Interviewer: The target is a transglycosylase SLT domain-containing protein from Micrococcaceae, possibly just one domain of it.

Its sequence is: MAEQPQPAPPQATGSVEEIVREAARKFGLDENHFVSIAMCESTMNPAAINYGYSENGNPSGLFQHLSGYWPARAAKYGYPGASVFDATANANVTAGMFRDGASKLWECK

The starting 64-residue minibinder is: VSAAVTIRREDVDFARRTIRIRGRTYAIGNPVAQELRRKPPGPLSAAHAAEIYERVLRYNTEGR

The predicted pose of the binder on its target:
Amino acid sequence: MAEQPQPAPPQATGSVEEIVREAARKFGLDENHFVSIAMCESTMNPAAINYGYSENGNPSGLFQHLSGYWPARAAKYGYPGASVFDATANANVTAGMFRDGASKLWECK
Amino acid sequence: VSAAVTIRREDVDFARRTIRIRGRTYAIGNPVAQELRRKPPGPLSAAHAAEIYERVLRYNTEGR
């Protein structure tokens, strides 16, 4: 059953944490480590955006993808057209990139 | 990149997670923000400023 009648804003970090852990498990990553990276990047906030200058779009979403690169990454990892602010897409695309050796692009540990 | 650059702690906006360098405002990641939060007011050493600038440029240009 879908989450009930509209409650007050959910405790996003709790539900979002489960999404991050599921993505980590799916791609063979350490769950606690992957959660810590999301916490470091956005404080587990899938709506986070940084409006500082960036040539390749703004750091956006749960893992702070540059929004200019996001559409191609989302399509590559199975979420074509998904919003960078979609917690599931953001976490799963990121986890897939980590599996493929791109974790060094993230300075958060 | 190790171009000379001057960075002062006051150039950081911790609430927005941005830094001003040479008249341009860049996004910074949390590791840079937390590192600079712990610094006293005033300029970073030249070596530290160069390191921070490289990290800021990577954060804003690499294909993350």

What is the site like?

Designer: It spans helices and loops, with exposed backbone around the target's Cys40, Tyr53 and Gln64, and nonpolar surface at Pro59, Tyr69, Leu105 and Trp106. The structures are computed rather than measured, and each effect I describe rests on a model's rating of the interface. The best design so far is our baseline.

Interviewer: Suppose R24K and R64L are introduced. What happens to binding?

Designer: Binder Arg24 rests against target Tyr53. Binder Arg64 hydrogen-bonds to the backbone of target Gln64 and Leu66, and lies against Leu105 and Trp106. Predicted binding weakens sharply, with no reliable pose. Leucine has no side-chain hydrogen-bond donors, which may matter, but either mutation could be responsible.

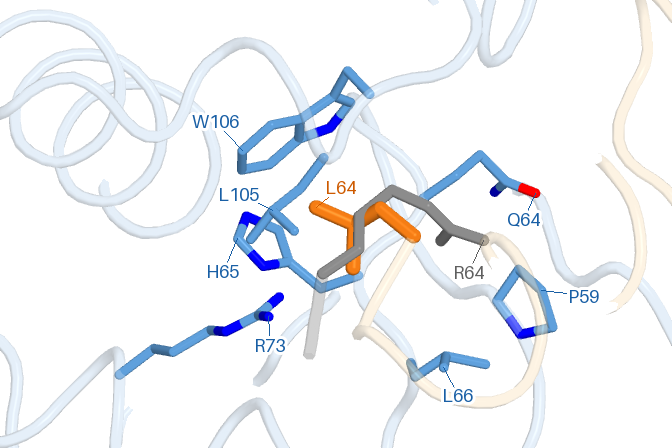
R64L near target Gln64, Leu66 and Trp106, with the old side chain gray, the new orange and target residues blue. In every panel, a dashed line is a polar contact in that particular model; only those that persist from model to model count as bonds in the text.

Interviewer: Do E62Y and G63P give the target a stronger partner?

Designer: Binder Glu62 grazes target Leu66, Tyr69 and Leu105, while Gly63's backbone bonds to target Arg73. The predicted partner is far stronger and becomes the baseline. Tyr62 settles against Leu105, and Pro63 against Tyr69, keeping the Arg73 bond. Together they probably cover nonpolar surface and stiffen the binder's tail.

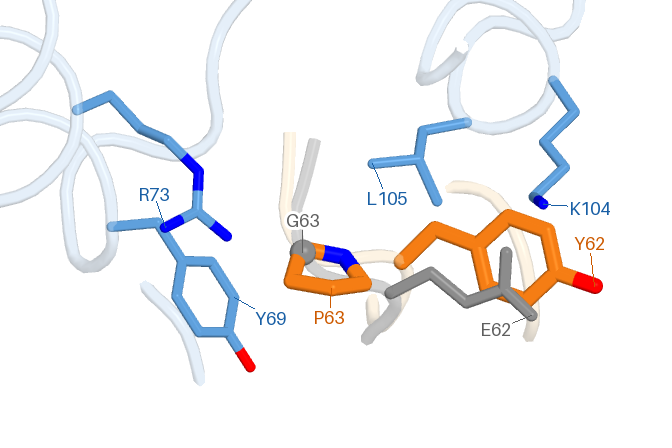
G63P and E62Y with target Tyr69, Arg73 and Leu105.

Interviewer: I only have budget for improvements. Do I28H and P63F qualify?

Designer: Binder Ile28 brushes target Asn50, and Pro63 has those Tyr69 and Arg73 contacts. They don't qualify: predicted binding plunges, and no convincing pose emerges. Losing proline's rigidity could contribute, though His28 clouds the comparison.

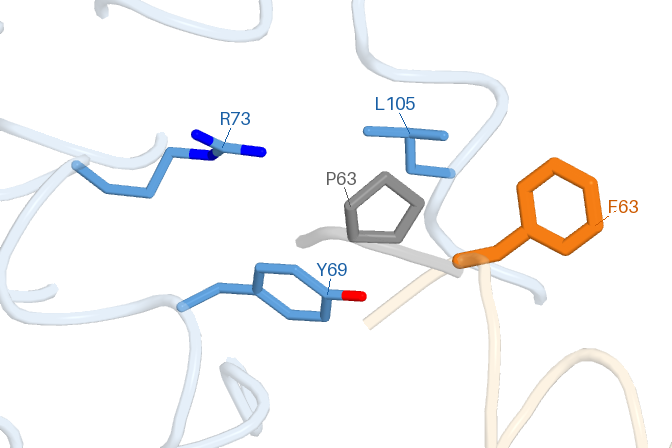
P63F laid onto the earlier pose, near target Tyr69, Arg73 and Leu105.

Interviewer: Characterise the effect of R16K and Y26M.

Designer: In the binder, loop residue Arg16 bonds through its backbone to target Asn50, and second-strand Tyr26 leans on target Tyr53. The prediction is favourable, so both carry forward. Lys16 keeps that bond, Met26 only skims target Gly52 and Tyr53, and binder Asn60 regains contact with target Ser54. These contacts don't clearly explain the gain.

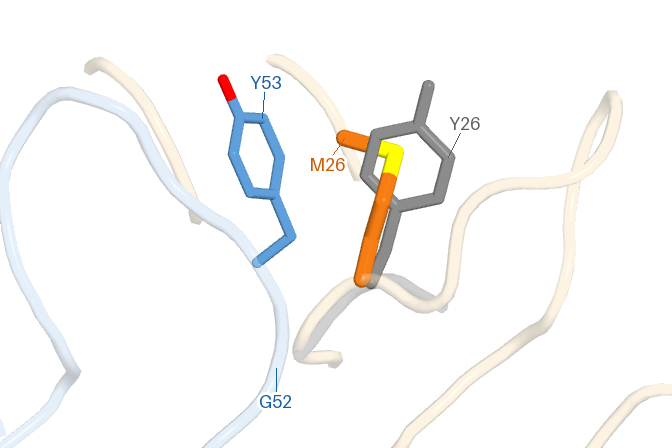
Y26M beside target Gly52 and Tyr53.

Interviewer: Do A27V and N30K hurt or help?

Designer: Binder Ala27 sits against target Asn50 and Pro59. Asn30, in the binder's first helix, touches target Cys40 and bonds to its backbone. The pair is predicted to hurt badly, leaving placement uncertain. Either larger side chain might crowd its neighbours.

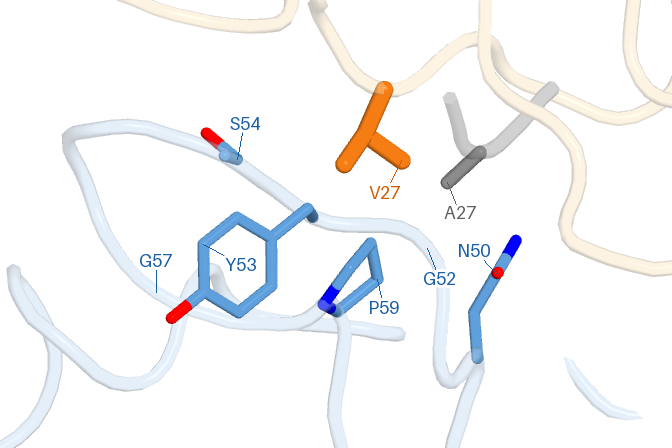
A27V among target Asn50, Tyr53 and Pro59.

Interviewer: Does the variant with T25I and R64H retain less affinity?

Designer: Binder Thr25 pairs backbone to backbone with target Tyr53, and Arg64 ties the tail to target Gln64 and Leu66. Yes, far less is expected, with no dependable pose. Histidine may lack arginine's reach, though Ile25 could also contribute.

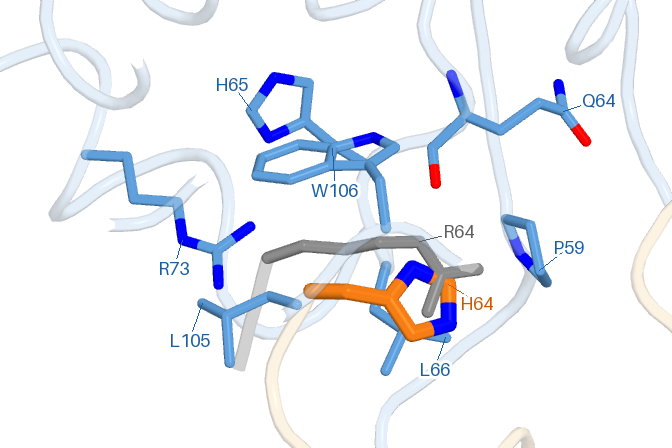
R64H near target Gln64, Leu66 and Trp106.

Interviewer: What would R17L with R64Q do?

Designer: Binder Arg17 bonds to the backbone of target Cys40 and Glu41, and through its own backbone to Asn50. Arg64 holds the Gln64 region. Binding would probably weaken greatly; the model cannot settle on a pose. Arginine suits backbone carbonyls because it offers several donors, and this design gives up two such anchors.

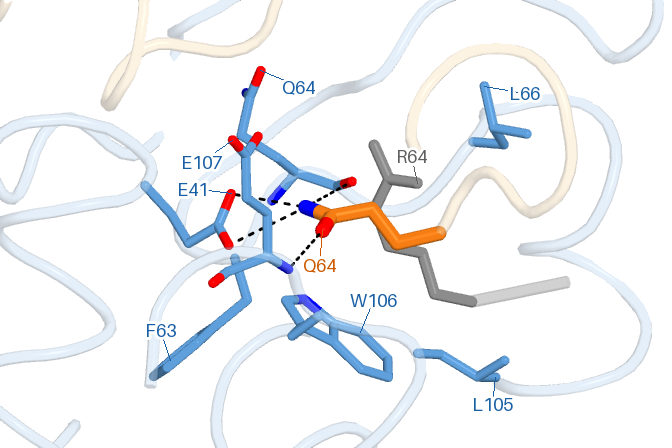
R64Q near target Glu41, Gln64 and Trp106.

Interviewer: Do M26L and T61I make a stronger partner?

Designer: Binder Met26 skims target Gly52 and Tyr53, and Thr61, in the second helix, makes a backbone bond to target Tyr69. No, the prediction is weaker. Leu26 rests on Tyr53 and Ile61 keeps the bond, but binder Pro63 loses a contact the baseline has with target Leu105, suggesting a displaced tail.

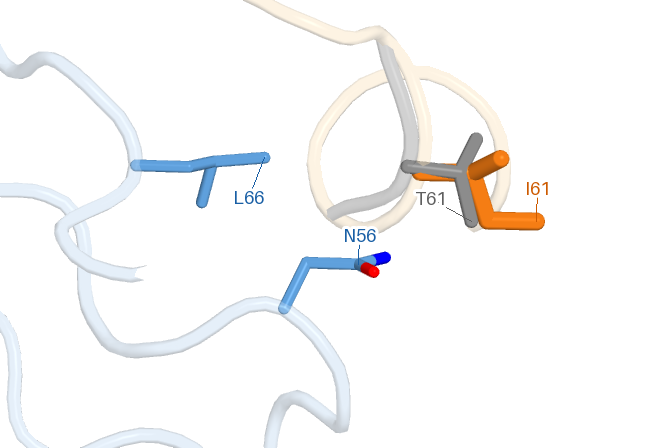
T61I beside target Asn56 and Leu66.

Interviewer: Would R17L with V32A earn a place in my budget?

Designer: Binder Arg17 grips the target's Cys40 and Glu41 backbone, while first-helix Val32 just reaches target Glu107. No, computed binding drops steeply, without a credible pose. I suspect the lost arginine bonds, although R17L isn't isolated.

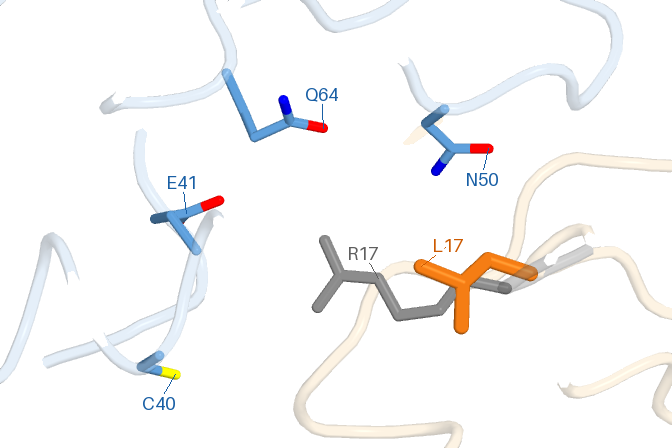
R17L near target Cys40, Glu41 and Asn50.

Interviewer: How would you characterise P31S with P63R?

Designer: Binder Pro31 nestles against target Cys40, Glu107 and Cys108; Pro63 meets target Tyr69, Leu105 and Arg73. The prediction is strongly unfavourable, with the pose unresolved. Replacing both prolines plausibly costs nonpolar contact and rigidity.

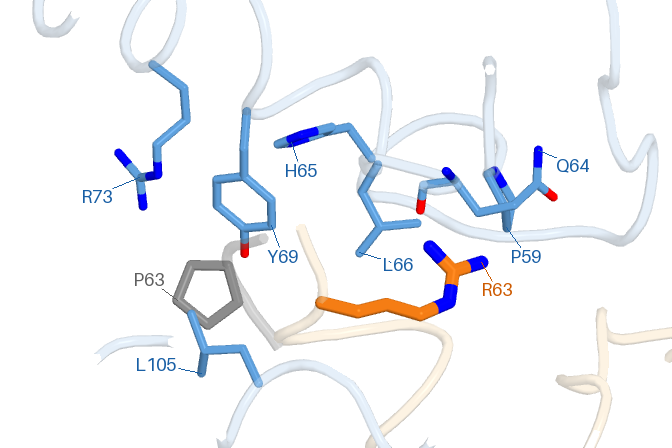
P63R laid onto the earlier pose, near target Tyr69, Arg73 and Leu105.

Interviewer: Do T18S and N30R help or hurt?

Designer: Binder Thr18, in the first strand, brushes target Asn50 and Gly52, and Asn30 bonds to target Cys40. They hurt predicted binding greatly. Arg30 preserves the Cys40 contacts, Ser18 grazes only Gly52, and binder Arg24 gains a salt bridge to target Glu55. However, Asn50 trades its bonds with binder Lys16 and Arg17 for one with Ile28, perhaps loosening that loop.

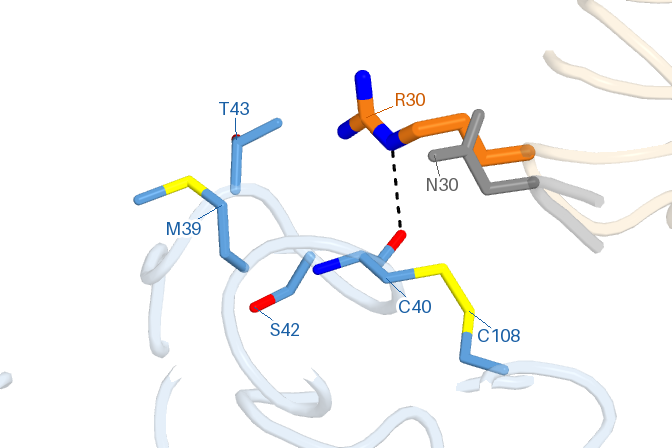
N30R near target Cys40, Thr43 and Cys108.

Interviewer: Is less affinity retained with Y62E and P63R?

Designer: Binder Tyr62 and Pro63 cover target Leu105 and Tyr69, with a backbone bond to Arg73. Yes, much less in the model. Glu62 still touches Leu105, and Arg63 keeps the Tyr69 and Arg73 contacts, but its positive charge sits near Arg73's. Repulsion and the lost aromatic ring may both count.

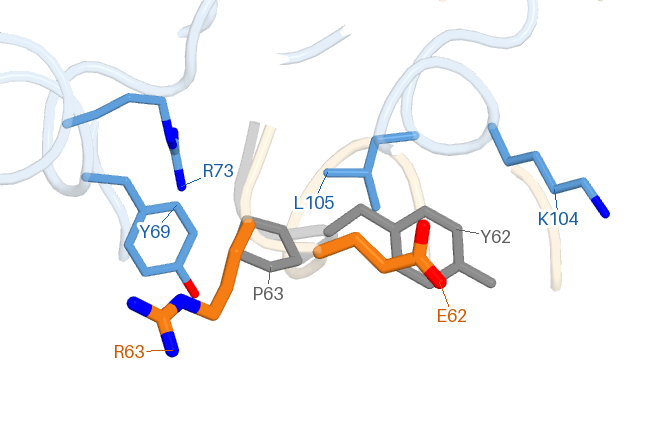
P63R and Y62E with target Tyr69, Arg73 and Leu105.

Interviewer: Suppose we introduce T25A and Y62R?

Designer: Binder Thr25 pairs with target Tyr53, and Tyr62 lies on target Leu105. Binding would probably weaken. Ala25 keeps the backbone pairing, while Arg62 touches Leu105 and adds a bond to target Lys104's backbone. Binder Lys16 loses its Asn50 bond. Despite other new contacts, arginine may cover the leucine less well than tyrosine.

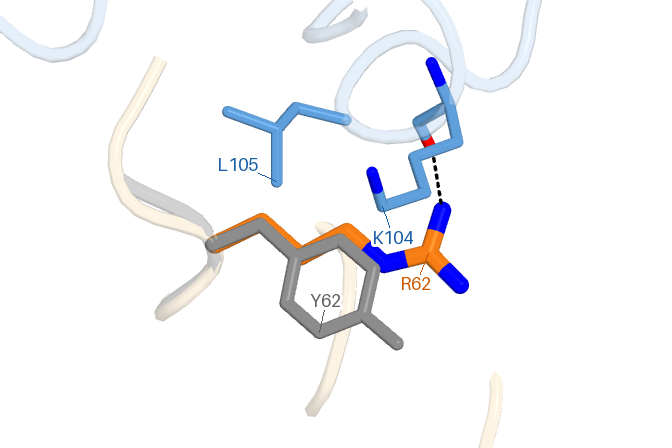
Y62R beside target Lys104 and Leu105.

Interviewer: Would R24E and Y62I give a stronger partner?

Designer: Binder Arg24 rests on target Tyr53, and Tyr62 on target Leu105. No, a far weaker one is predicted. Glu24 makes no lasting contact, and although Ile62 reaches Leu105, binder Pro63 no longer does. Glutamate likely suits an aromatic ring less than arginine, but the tail changes too.

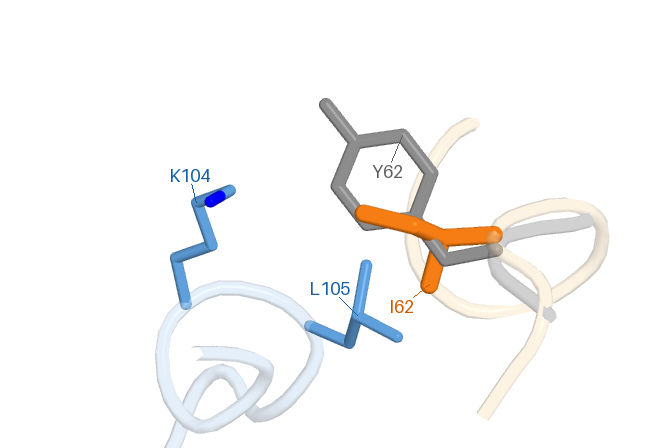
Y62I beside target Lys104 and Leu105.

Interviewer: Do V32A and A33L qualify for my budget?

Designer: In the binder's first helix, Val32 grazes target Glu107 and Ala33 has no consistent target contact. They qualify: predicted binding rises, making this the baseline. Ala32 and Leu33 remain peripheral, but binder Tyr59 gains a hydrogen bond to target Glu41. The effect may be indirect, through helix packing.

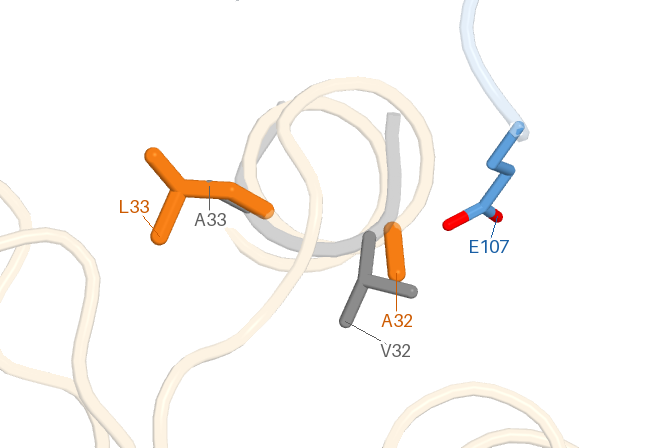
V32A and A33L with target Glu107.

Interviewer: What is the effect of Y59D and R64K?

Designer: Binder Tyr59 bonds to target Glu41 and leans on target Pro59; Arg64 holds target Gln64 and Leu66. It is very unfavourable in the prediction, with no trustworthy pose. Aspartate could repel Glu41, and lysine keeps arginine's charge without its flat hydrogen-bonding group.

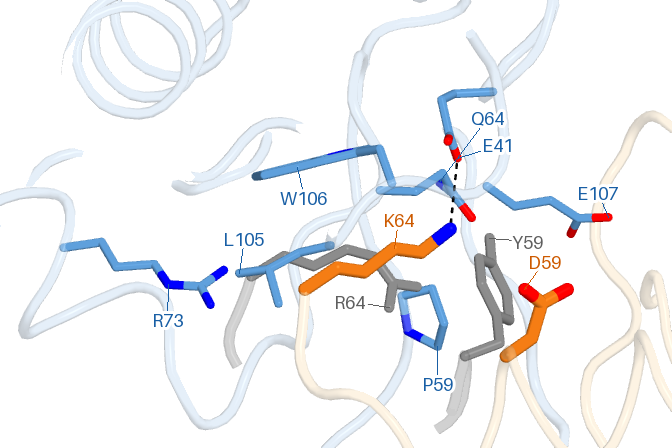
R64K and Y59D near target Glu41, Pro59 and Gln64.

Interviewer: Do R17Q and P63K hurt or help?

Designer: Binder Arg17 anchors to target Cys40 and Glu41, and Pro63 meets target Tyr69 and Arg73. They are predicted to hurt severely. The binder shifts: Gln17 merely touches Asn50, Lys63 pairs with Leu105's backbone, and binder Arg24 and Thr25 leave Tyr53. Disturbing two separate footholds probably lets it slide.

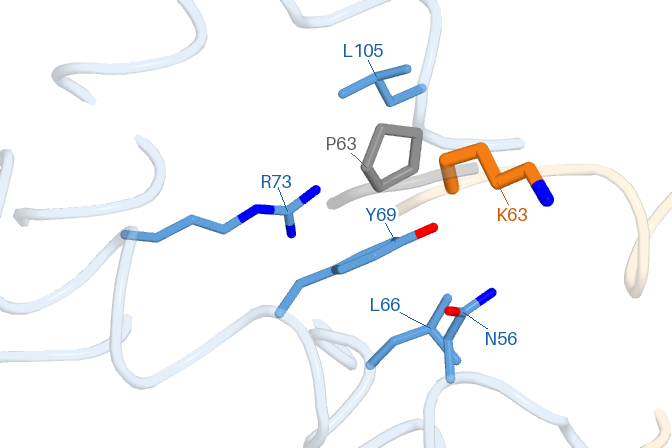
P63K near target Tyr69, Arg73 and Leu105.

Interviewer: Does the design with A27S and R64G retain less affinity?

Designer: Binder Ala27 fits against target Asn50 and Pro59, and Arg64 spans target Gln64, Leu66, Leu105 and Trp106. Yes, far less is expected, and placement is uncertain. Glycine removes the anchoring side chain, while serine adds polarity beside a proline ring; either could matter.

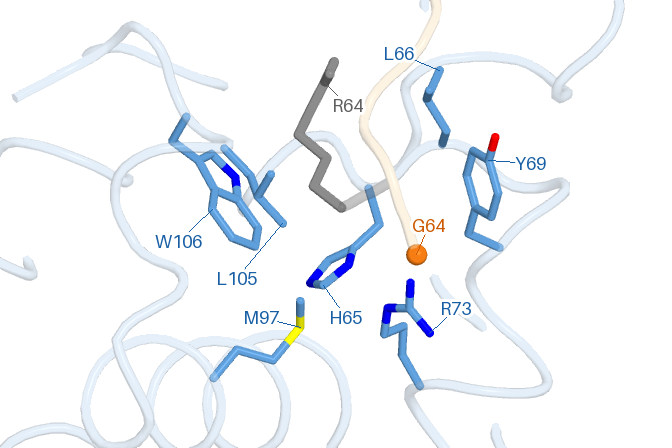
R64G laid onto the earlier pose, near target Leu66, Leu105 and Trp106.

Interviewer: Which design is best overall?

Designer: The one carrying R16K, Y26M, V32A, A33L, E62Y and G63P. Its modelled interface is confident, and its predicted binding far exceeds the starting design's.

Its sequence is: VSAAVTIRREDVDFAKRTIRIRGRTMAIGNPALQELRRKPPGPLSAAHAAEIYERVLRYNTYPR

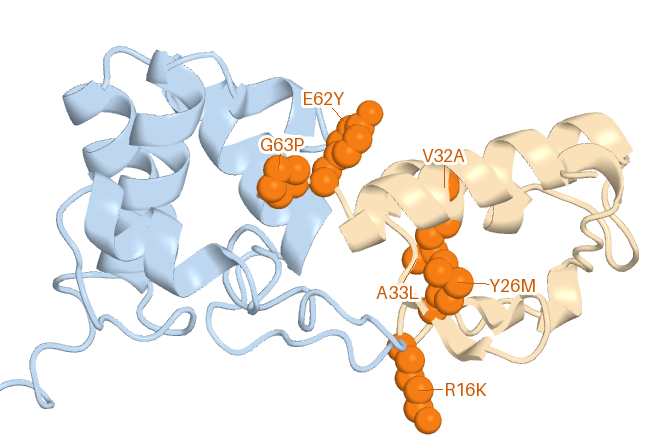
The final complex, with the target pale blue, the binder pale orange and changed side chains as orange spheres.

Interviewer: What does this target want from a binder?

Designer: The predictions favour arginines at binder positions 17 and 64, bonding to target backbone at Cys40, Glu41 and Gln64. They favour an aromatic Tyr62 on Leu105, a compact Pro63 on Tyr69, and Tyr59 reaching Glu41 and Pro59. Binder Arg24 and Thr25's backbone hold Tyr53, small Ala27 fits by Asn50, Asn30 and Pro31 meet Cys40, and Arg55 forms a salt bridge with Glu107.

They discourage replacing either anchoring arginine, adding bulk at binder positions 27 or 30, placing positive charge at 63 beside target Arg73, and putting acids at 24 or 59. Because the mutations come in pairs, each single-position preference remains an inference.